# Side-chain changes in a minibinder against a DinB-like protein

A binder for this site on the DinB-like domain-containing protein from Paenibacillus has to cover a helical surface where nonpolar side chains lie among polar and charged ones. Burying the former is generally favorable, but stripping water from the latter is costly unless the binder supplies new partners.

Target sequence: MTHNEDIRGQIYEAVSGLSSETLNLKPAEGKWSAVQIMEHLYLMEKAITAGIMQALAADSDTTAEPKPYQLTLDRSRFIDAPAHLVPAGEFIPLGDVRARLDQSRAALEAVLAQSDKDIWSRRVYPHPVFGMMDVAQWVDFVGIHEERHLAQLREALAAAV

Starting minibinder sequence: SNNYKDEDELFDELYRRYSERMRKMNFSDEFIRGFIKYFVKMNKEKTFDEAVRLFEKYVKKYQ

Computed backbone of the complex, before any changes:
Amino acid sequence: MTHNEDIRGQIYEAVSGLSSETLNLKPAEGKWSAVQIMEHLYLMEKAITAGIMQALAADSDTTAEPKPYQLTLDRSRFIDAPAHLVPAGEFIPLGDVRARLDQSRAALEAVLAQSDKDIWSRRVYPHPVFGMMDVAQWVDFVGIHEERHLAQLREALAAAV
Amino acid sequence: SNNYKDEDELFDELYRRYSERMRKMNFSDEFIRGFIKYFVKMNKEKTFDEAVRLFEKYVKKYQ
């Protein structure tokens, strides 16, 4: 979680001091605004949290091989977000999307705190691209996914500011 | 008493007390029910009062 907290802090720093109006500007047609990127992070963290809950609630141990989810940082050759992870198109005040991100992080932390960290390597949930991943990999993936989108966020802000 | 029976009662009480507060924080009903079900399963050894106090602590972190 320390790396995940660092990446989340960099996301908040990147938008610090900017107006909700600026953060809602799309850098180009078909591209997400800063607040849409943040809304996507919220939707993804909720989805990952739900998957982790299902994995941790399992009655028996299952393992998975380490997966190369760090490839998420390198290229965006993969498909568009599933419909339930696509951010809304309407204006989102910065305070609202930040509160959503705080809430999804608190939910993830609450789910993890109710489990013994020793079991994370023995509970799994499928990733649509990488296949079965254990809870330890999923927790790390939250930060990797946010780090990918931090780069996207900085590009969007450079184009809009 | 029967832990399964107690689990149903605890689920109902937590959902009754907290579901509206969690919906106000933009959690879907499906997520709320899943979270409560998970919480009840993971805390089955606690008394009702202990579980309710712990759940309140988590909900306060969402706010």
């Amino acid at each position: 979680m320390t790396h995940n907290e660092d990446i989340r802090g960099q996301i908040y720093e990147a938008v610090s001091g900017l107006s909700s109006e600026t953060l809602n500007l799309k850098p180009a047609e078909g591209k997400w605004s800063a607040v849409q990127i943040m809304e996507h992070l919220y939707l993804m963290e909720k989805a990952i949290t739900a998957g982790i809950m299902q994995a941790l609630a399992a009655d028996s141990d299952t393992t998975a091989e380490p997966k190369p989810y760090q490839l998420t940082l390198d290229r965006s050759r993969f498909i568009d977000a599933p419909a339930h992870l696509v951010p809304a198109g309407e204006f989102i005040p910065l305070g609202d999307v930040r509160a959503r991100l705080d809430q999804s992080r608190a939910a993830l932390e609450a789910v993890l705190a109710q489990s013994d960290k020793d079991i994370w390597s023995r509970r799994v949930y499928p990733h649509p691209v990488f296949g079965m991943m254990d809870v330890a990999q999923w927790v790390d993936f939250v930060g990797i996914h946010e780090e990918r989108h931090l780069a996207q966020l900085r590009e969007a802000l450079a184009a809009a500011v | 008493s029967n832990n399964y029976k107690d689990e149903d009662e605890l689920f109902d009480e937590l959902y009754r007390r907290y579901s509206e507060r969690m919906r106000k924080m933009n959690f879907s009903d499906e997520f709320i029910r899943g979270f409560i079900k998970y919480f009840v399963k993971m805390n089955k050894e606690k008394t009702f009062d202990e579980a309710v106090r712990l759940f309140e602590k988590y909900v306060k972190k969402y706010q």

All structures and shifts in binding described here are computed predictions, not measurements. Each trial modifies the reference, the best design so far, and is compared with it. The first reference is the starting design, which has no reliable modelled position on the target.

## N26T+F39L

The binder changes N26T+F39L are expected to reduce affinity and are not kept. The loop after helix 1 gains a branched threonine, while helix 2 loses an aromatic ring. Neither design is placed with confidence, so contacts cannot explain the result.

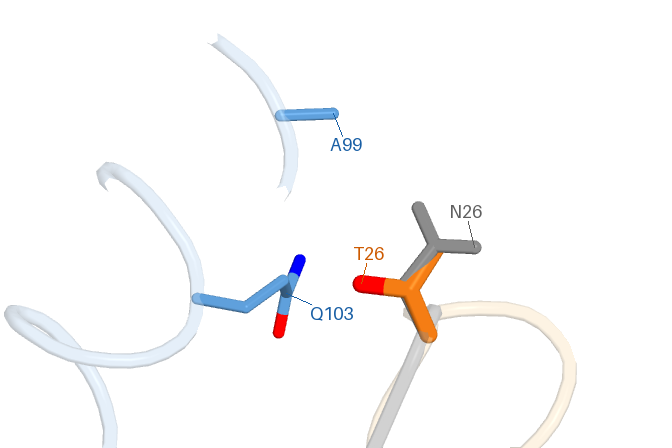
N26T near target A99 and Q103, with the old binder laid onto the new pose (old side chain gray, new orange, target residues blue). These views use one predicted model apiece and draw its polar contacts as dashes; the text follows the consensus of the predictions, so the two can differ.

## F31Y+K41M

With F31Y+K41M, predicted affinity falls. Both changes lie in binder helix 2, where one adds a hydroxyl to a ring and the other removes a positive charge. The pose stays uncertain, and their effects cannot be separated.

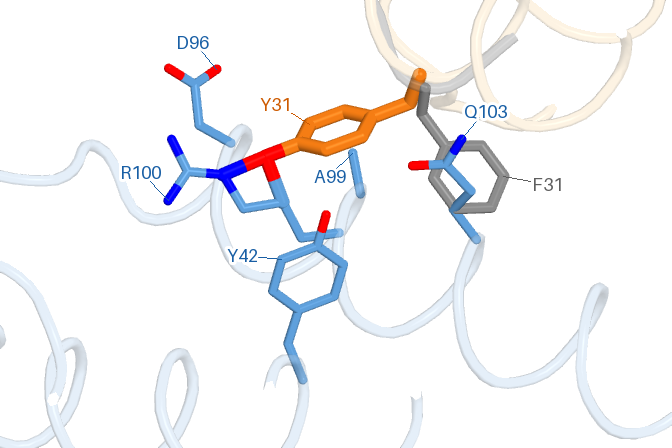
F31Y near target Y42, R100 and Q103, with the old binder overlaid on the new pose.

## Y38F

Y38F leaves predicted affinity about the same, and the reference stands. Removing the hydroxyl makes this ring in binder helix 2 less polar, but does not give the binder a well-defined place on the target.

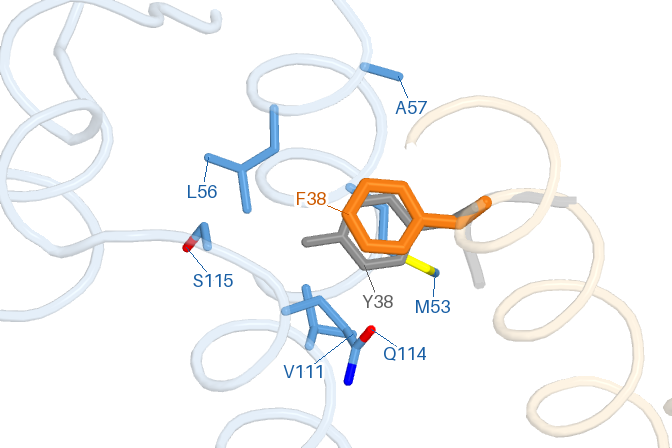
Y38F with target M53, L56, V111 and Q114.

## N26D

Predicted affinity falls with N26D. Aspartate keeps roughly the shape of asparagine while adding a negative charge to the binder loop. Without a dependable pose, the surroundings of that charge are unknown.

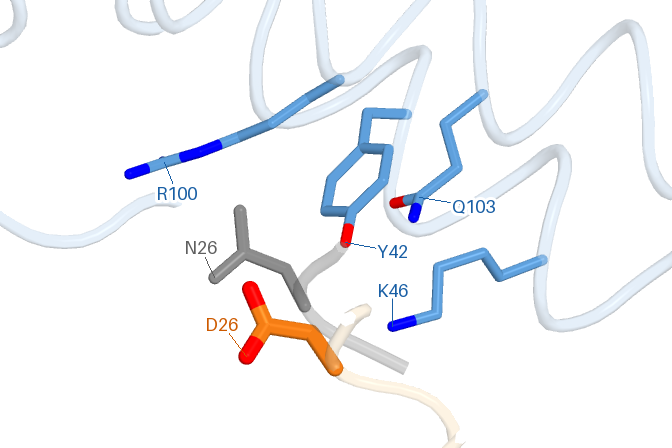
N26D with target Y42, K46, R100 and Q103.

## N26L

N26L is also expected to reduce affinity. Leucine replaces the binder loop's amide with a nonpolar group of similar size. Lost hydrogen bonding or an altered loop shape could be responsible, although the docking is too uncertain to tell.

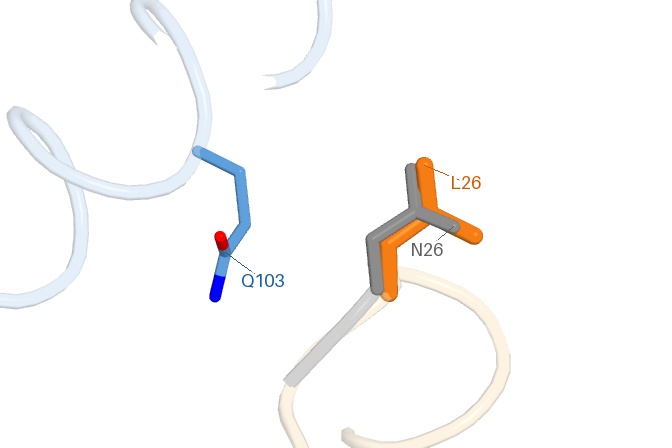
N26L near target Q103, with the old binder overlaid on the new pose.

## M25L+Y62T

Together, M25L+Y62T lower predicted affinity. Binder helix 1 exchanges a flexible side chain for a branched one, and helix 3 trades a large ring for a small polar group. No trustworthy contacts point to either change as the cause.

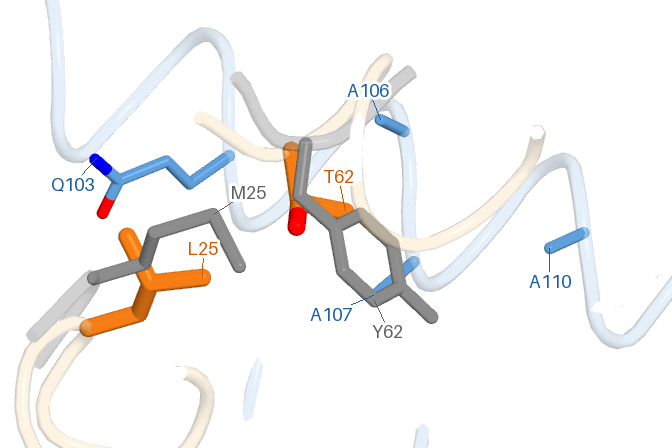
M25L+Y62T with target Q103, A106, A107 and A110.

## Y38F+K41E

The pair Y38F+K41E, in binder helix 2, is expected to reduce affinity. Because Y38F alone makes little difference, the charge reversal at position 41 is the likelier cause. The placement remains too doubtful to identify a target partner.

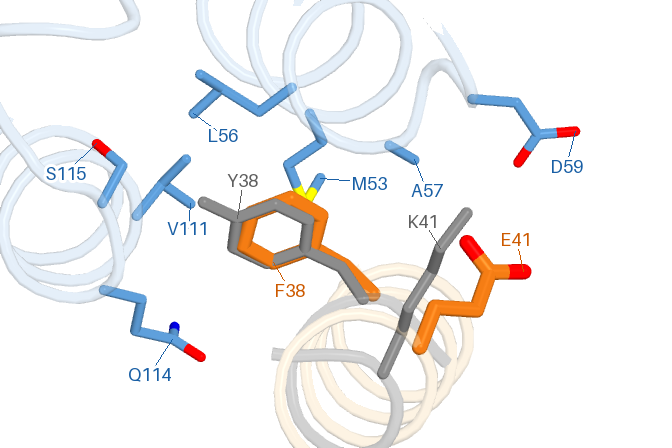
Y38F+K41E with target M53, L56, A57, D59 and Q114.

## F27Y

F27Y brings a fall in predicted affinity. The binder loop keeps its ring but gains a hydroxyl, which could be costly if buried without a partner. The unsettled pose leaves this a conjecture.

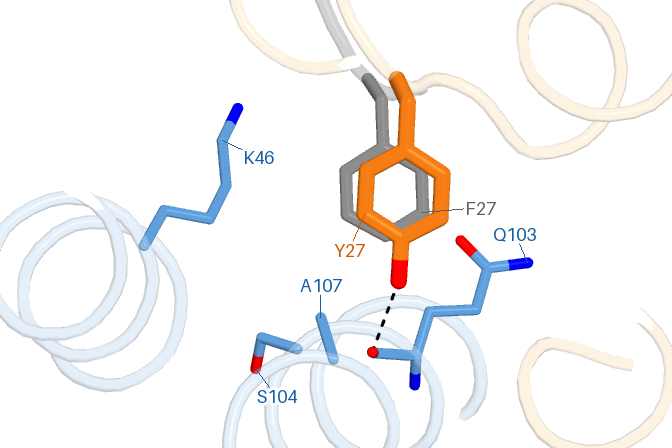
F27Y with target K46, Q103, S104 and A107.

## N26W

When N26W puts a bulky indole in the binder loop, predicted affinity falls, again without a reliable pose. Acidic, aliphatic and aromatic replacements all fare worse, suggesting that asparagine's small, neutral amide suits this position.

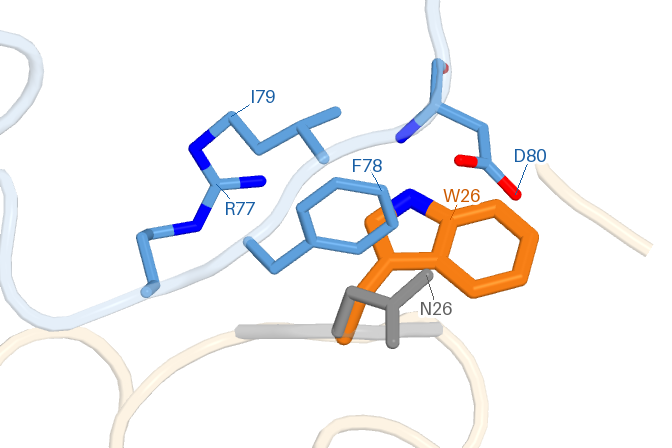
N26W near target R77, F78, I79 and D80, with the old binder overlaid on the new pose.

## F31N+F39R

F31N+F39R is expected to reduce affinity. Two aromatic residues in binder helix 2 become polar, one of them charged. Losing nonpolar surface may harm folding or association, but neither design offers credible contacts to check this against.

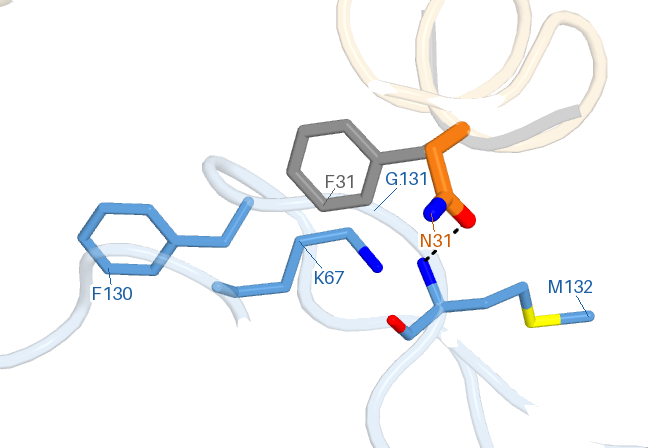
F31N near target K67, F130, G131 and M132, with the old binder overlaid on the new pose.

## F35R+Y62V

Predicted affinity falls for F35R+Y62V, so the starting design remains the reference. Binder helix 2 takes a charge in place of a ring, and helix 3 takes a smaller, branched side chain. With the pose unresolved, neither change can be singled out.

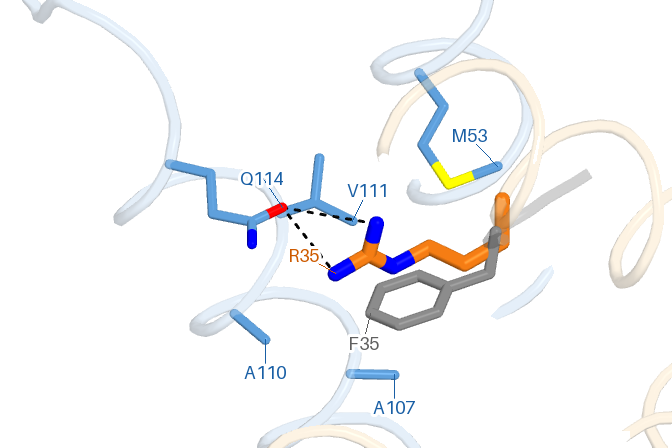
F35R with target M53, A110, V111 and Q114.

## G34T+Y38F

G34T+Y38F is expected to enhance affinity, and this variant becomes the reference. The binder now adopts a well-defined pose with helix 2 against the target. Its T34 rests on target M53, while its F38 lies against target M53, L56, V111 and Q114.

This largely nonpolar patch plausibly suits a phenyl ring, and threonine offers a methyl group where glycine has no side chain. Since Y38F alone has little effect, G34T appears necessary for the gain, though the two may cooperate.

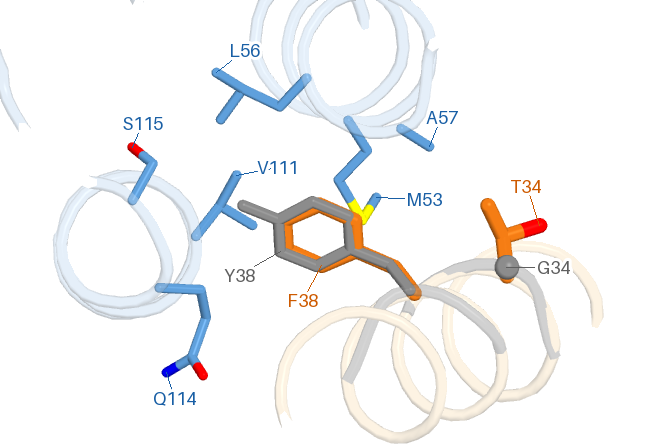
G34T+Y38F with target M53, L56, V111 and Q114.

## F35M+M42S

With F35M+M42S, predicted affinity falls sharply, and the pair is dropped. In the reference, binder F35 covers target M53, A110 and V111, and binder M42, further along helix 2, meets target Q114. The variant can no longer be placed reliably. Replacing a rigid ring with a flexible chain and shortening methionine to serine probably erodes the helix's packing face, although each change's share is unknown.

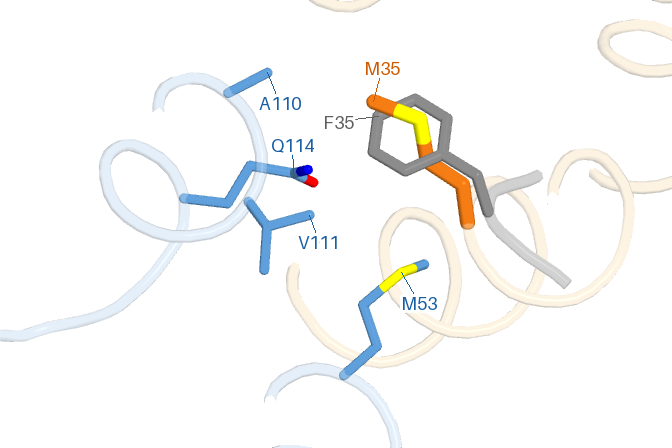
F35M with target M53, A110, V111 and Q114.

## M25Y+F27L

M25Y+F27L is expected to reduce affinity and is not carried forward. Beforehand, binder M25 at the end of helix 1 contacts target Q103, and F27 in the binder loop lies against target Q103 and A107. Afterward the pose is uncertain. A bulkier residue at 25, a lost ring at 27, or both may spoil the fit around Q103.

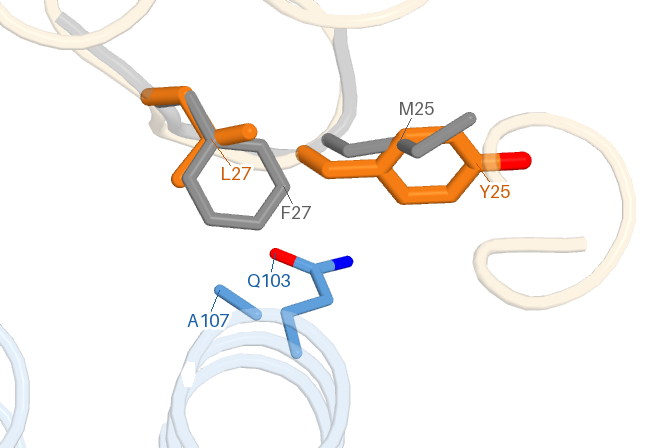
M25Y+F27L with target Q103 and A107.

## Y62A

Predicted affinity rises markedly with Y62A, which joins the reference. The tyrosine in binder helix 3 sits against target A106 and A110, whereas alanine only grazes target Q103 and A106.

Reduced contact does not itself explain the gain. One possibility is that the large ring crowds the target helix, and removing it lets the rest of the binder settle. Alanine's preference for helices may also help. The earlier Y62T and Y62V also shrink this residue, but each accompanies another change in a binder lacking a defined pose, so neither tests the idea.

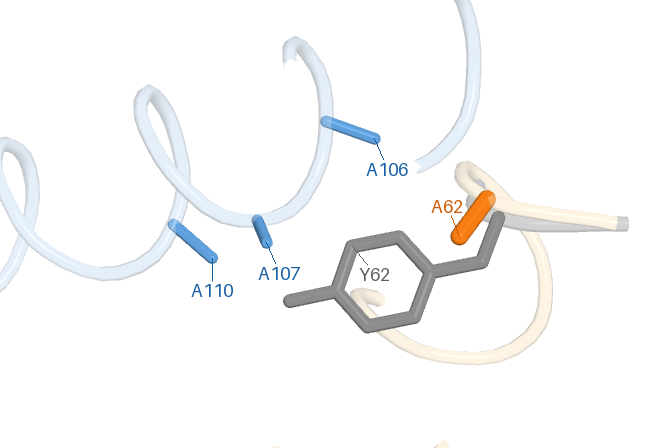
Y62A with target A106, A107 and A110.

## T34G

The reversion T34G is expected to reduce affinity, so threonine stays. Binder T34 leans on target M53, which glycine scarcely reaches, and a salt bridge elsewhere, between binder K61 and target E109, also disappears. This single change shows that threonine contributes in this reference, perhaps by covering M53 or by making helix 2 less flexible than glycine does.

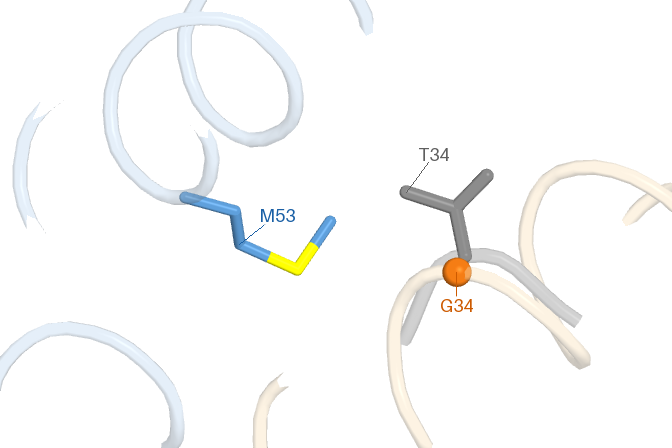
T34G with target M53.

## N26H

N26H lowers predicted affinity and is set aside. The binder loop keeps its backbone hydrogen bond to target Y42, and histidine adds packing against target R100. These contacts do not account for the loss, but the result agrees with the earlier preference for asparagine.

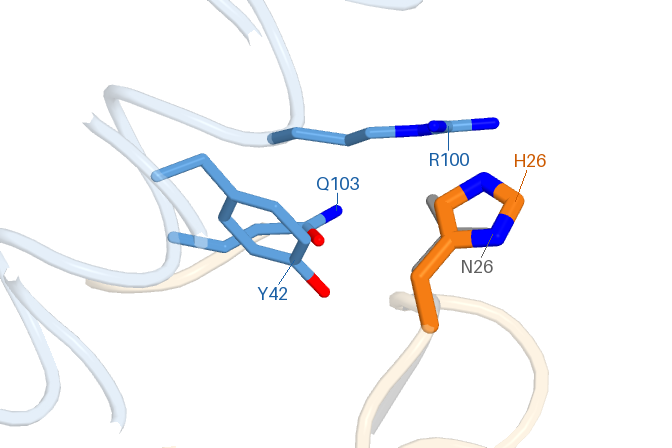
N26H with target Y42, R100 and Q103.

## S28D

With S28D, predicted affinity rises, and the change is kept. Serine in the binder loop has no consistent target partner, whereas aspartate forms a salt bridge with target K46. Pairing these opposite charges probably explains the gain, which comes despite the loss of the bridge between binder K61 and target E109.

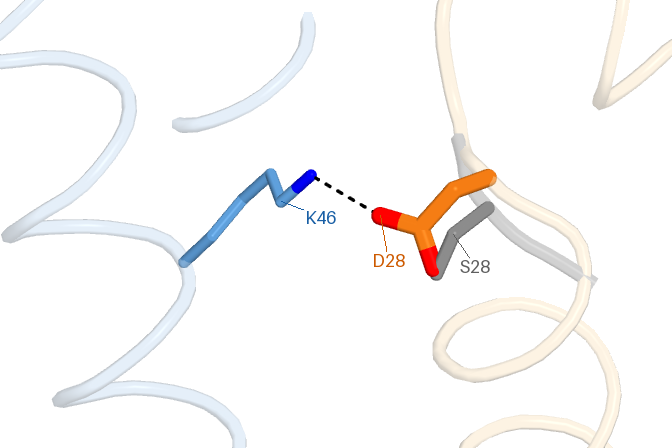
S28D with target K46.

## S28D+G34T+Y38F+Y62A

The best design overall carries S28D+G34T+Y38F+Y62A. Its predicted affinity is far above that of the start, and its interface is modelled with confidence.

Final sequence: SNNYKDEDELFDELYRRYSERMRKMNFDDEFIRTFIKFFVKMNKEKTFDEAVRLFEKYVKKAQ

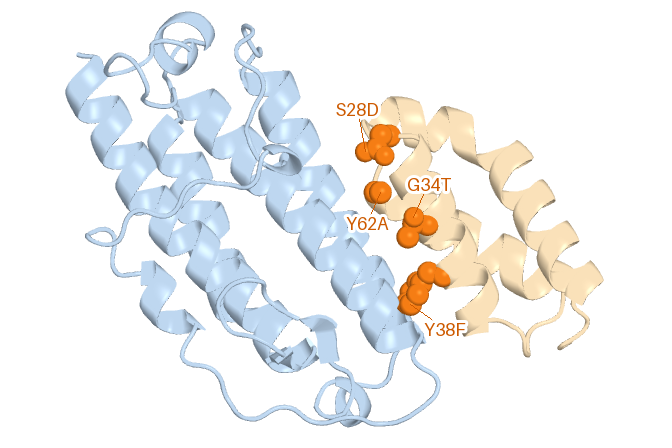
The whole final complex, with the target pale blue, the binder pale orange and side chains that differ from the start as orange spheres.

## What the predictions favor

The predictions favor an aromatic face on binder helix 2, centered on target M53. Binder F31, F35 and F38 all touch that methionine and together reach target K46, T49, L56, A107, A110, V111 and Q114. Position 34 also meets M53 and does better with threonine than glycine. Flanking this core, binder M25 and F27 cover target Q103, while binder F39, M42 and Y58 gather around target Q114.

Around the edge, the favored side chains complement the target's polar groups. An acidic residue at binder position 28 pairs with target K46, and binder K41 pairs with target D59 while hydrogen bonding to the backbone of target A57. Binder N26 hydrogen bonds to target Y42 and Q103 and rests against R100. Binder N43 and Y58 hydrogen bond to target Q114, although neither is varied here. At binder position 62, a small alanine is preferred to tyrosine.

The predictions argue against replacing binder N26, adding a hydroxyl to F27 or returning position 34 to glycine. They also disfavor removing the aromatic rings at 27, 31, 35 and 39, shortening M42 or losing the positive charge at 41, though that evidence comes from paired changes and is less certain for any one position.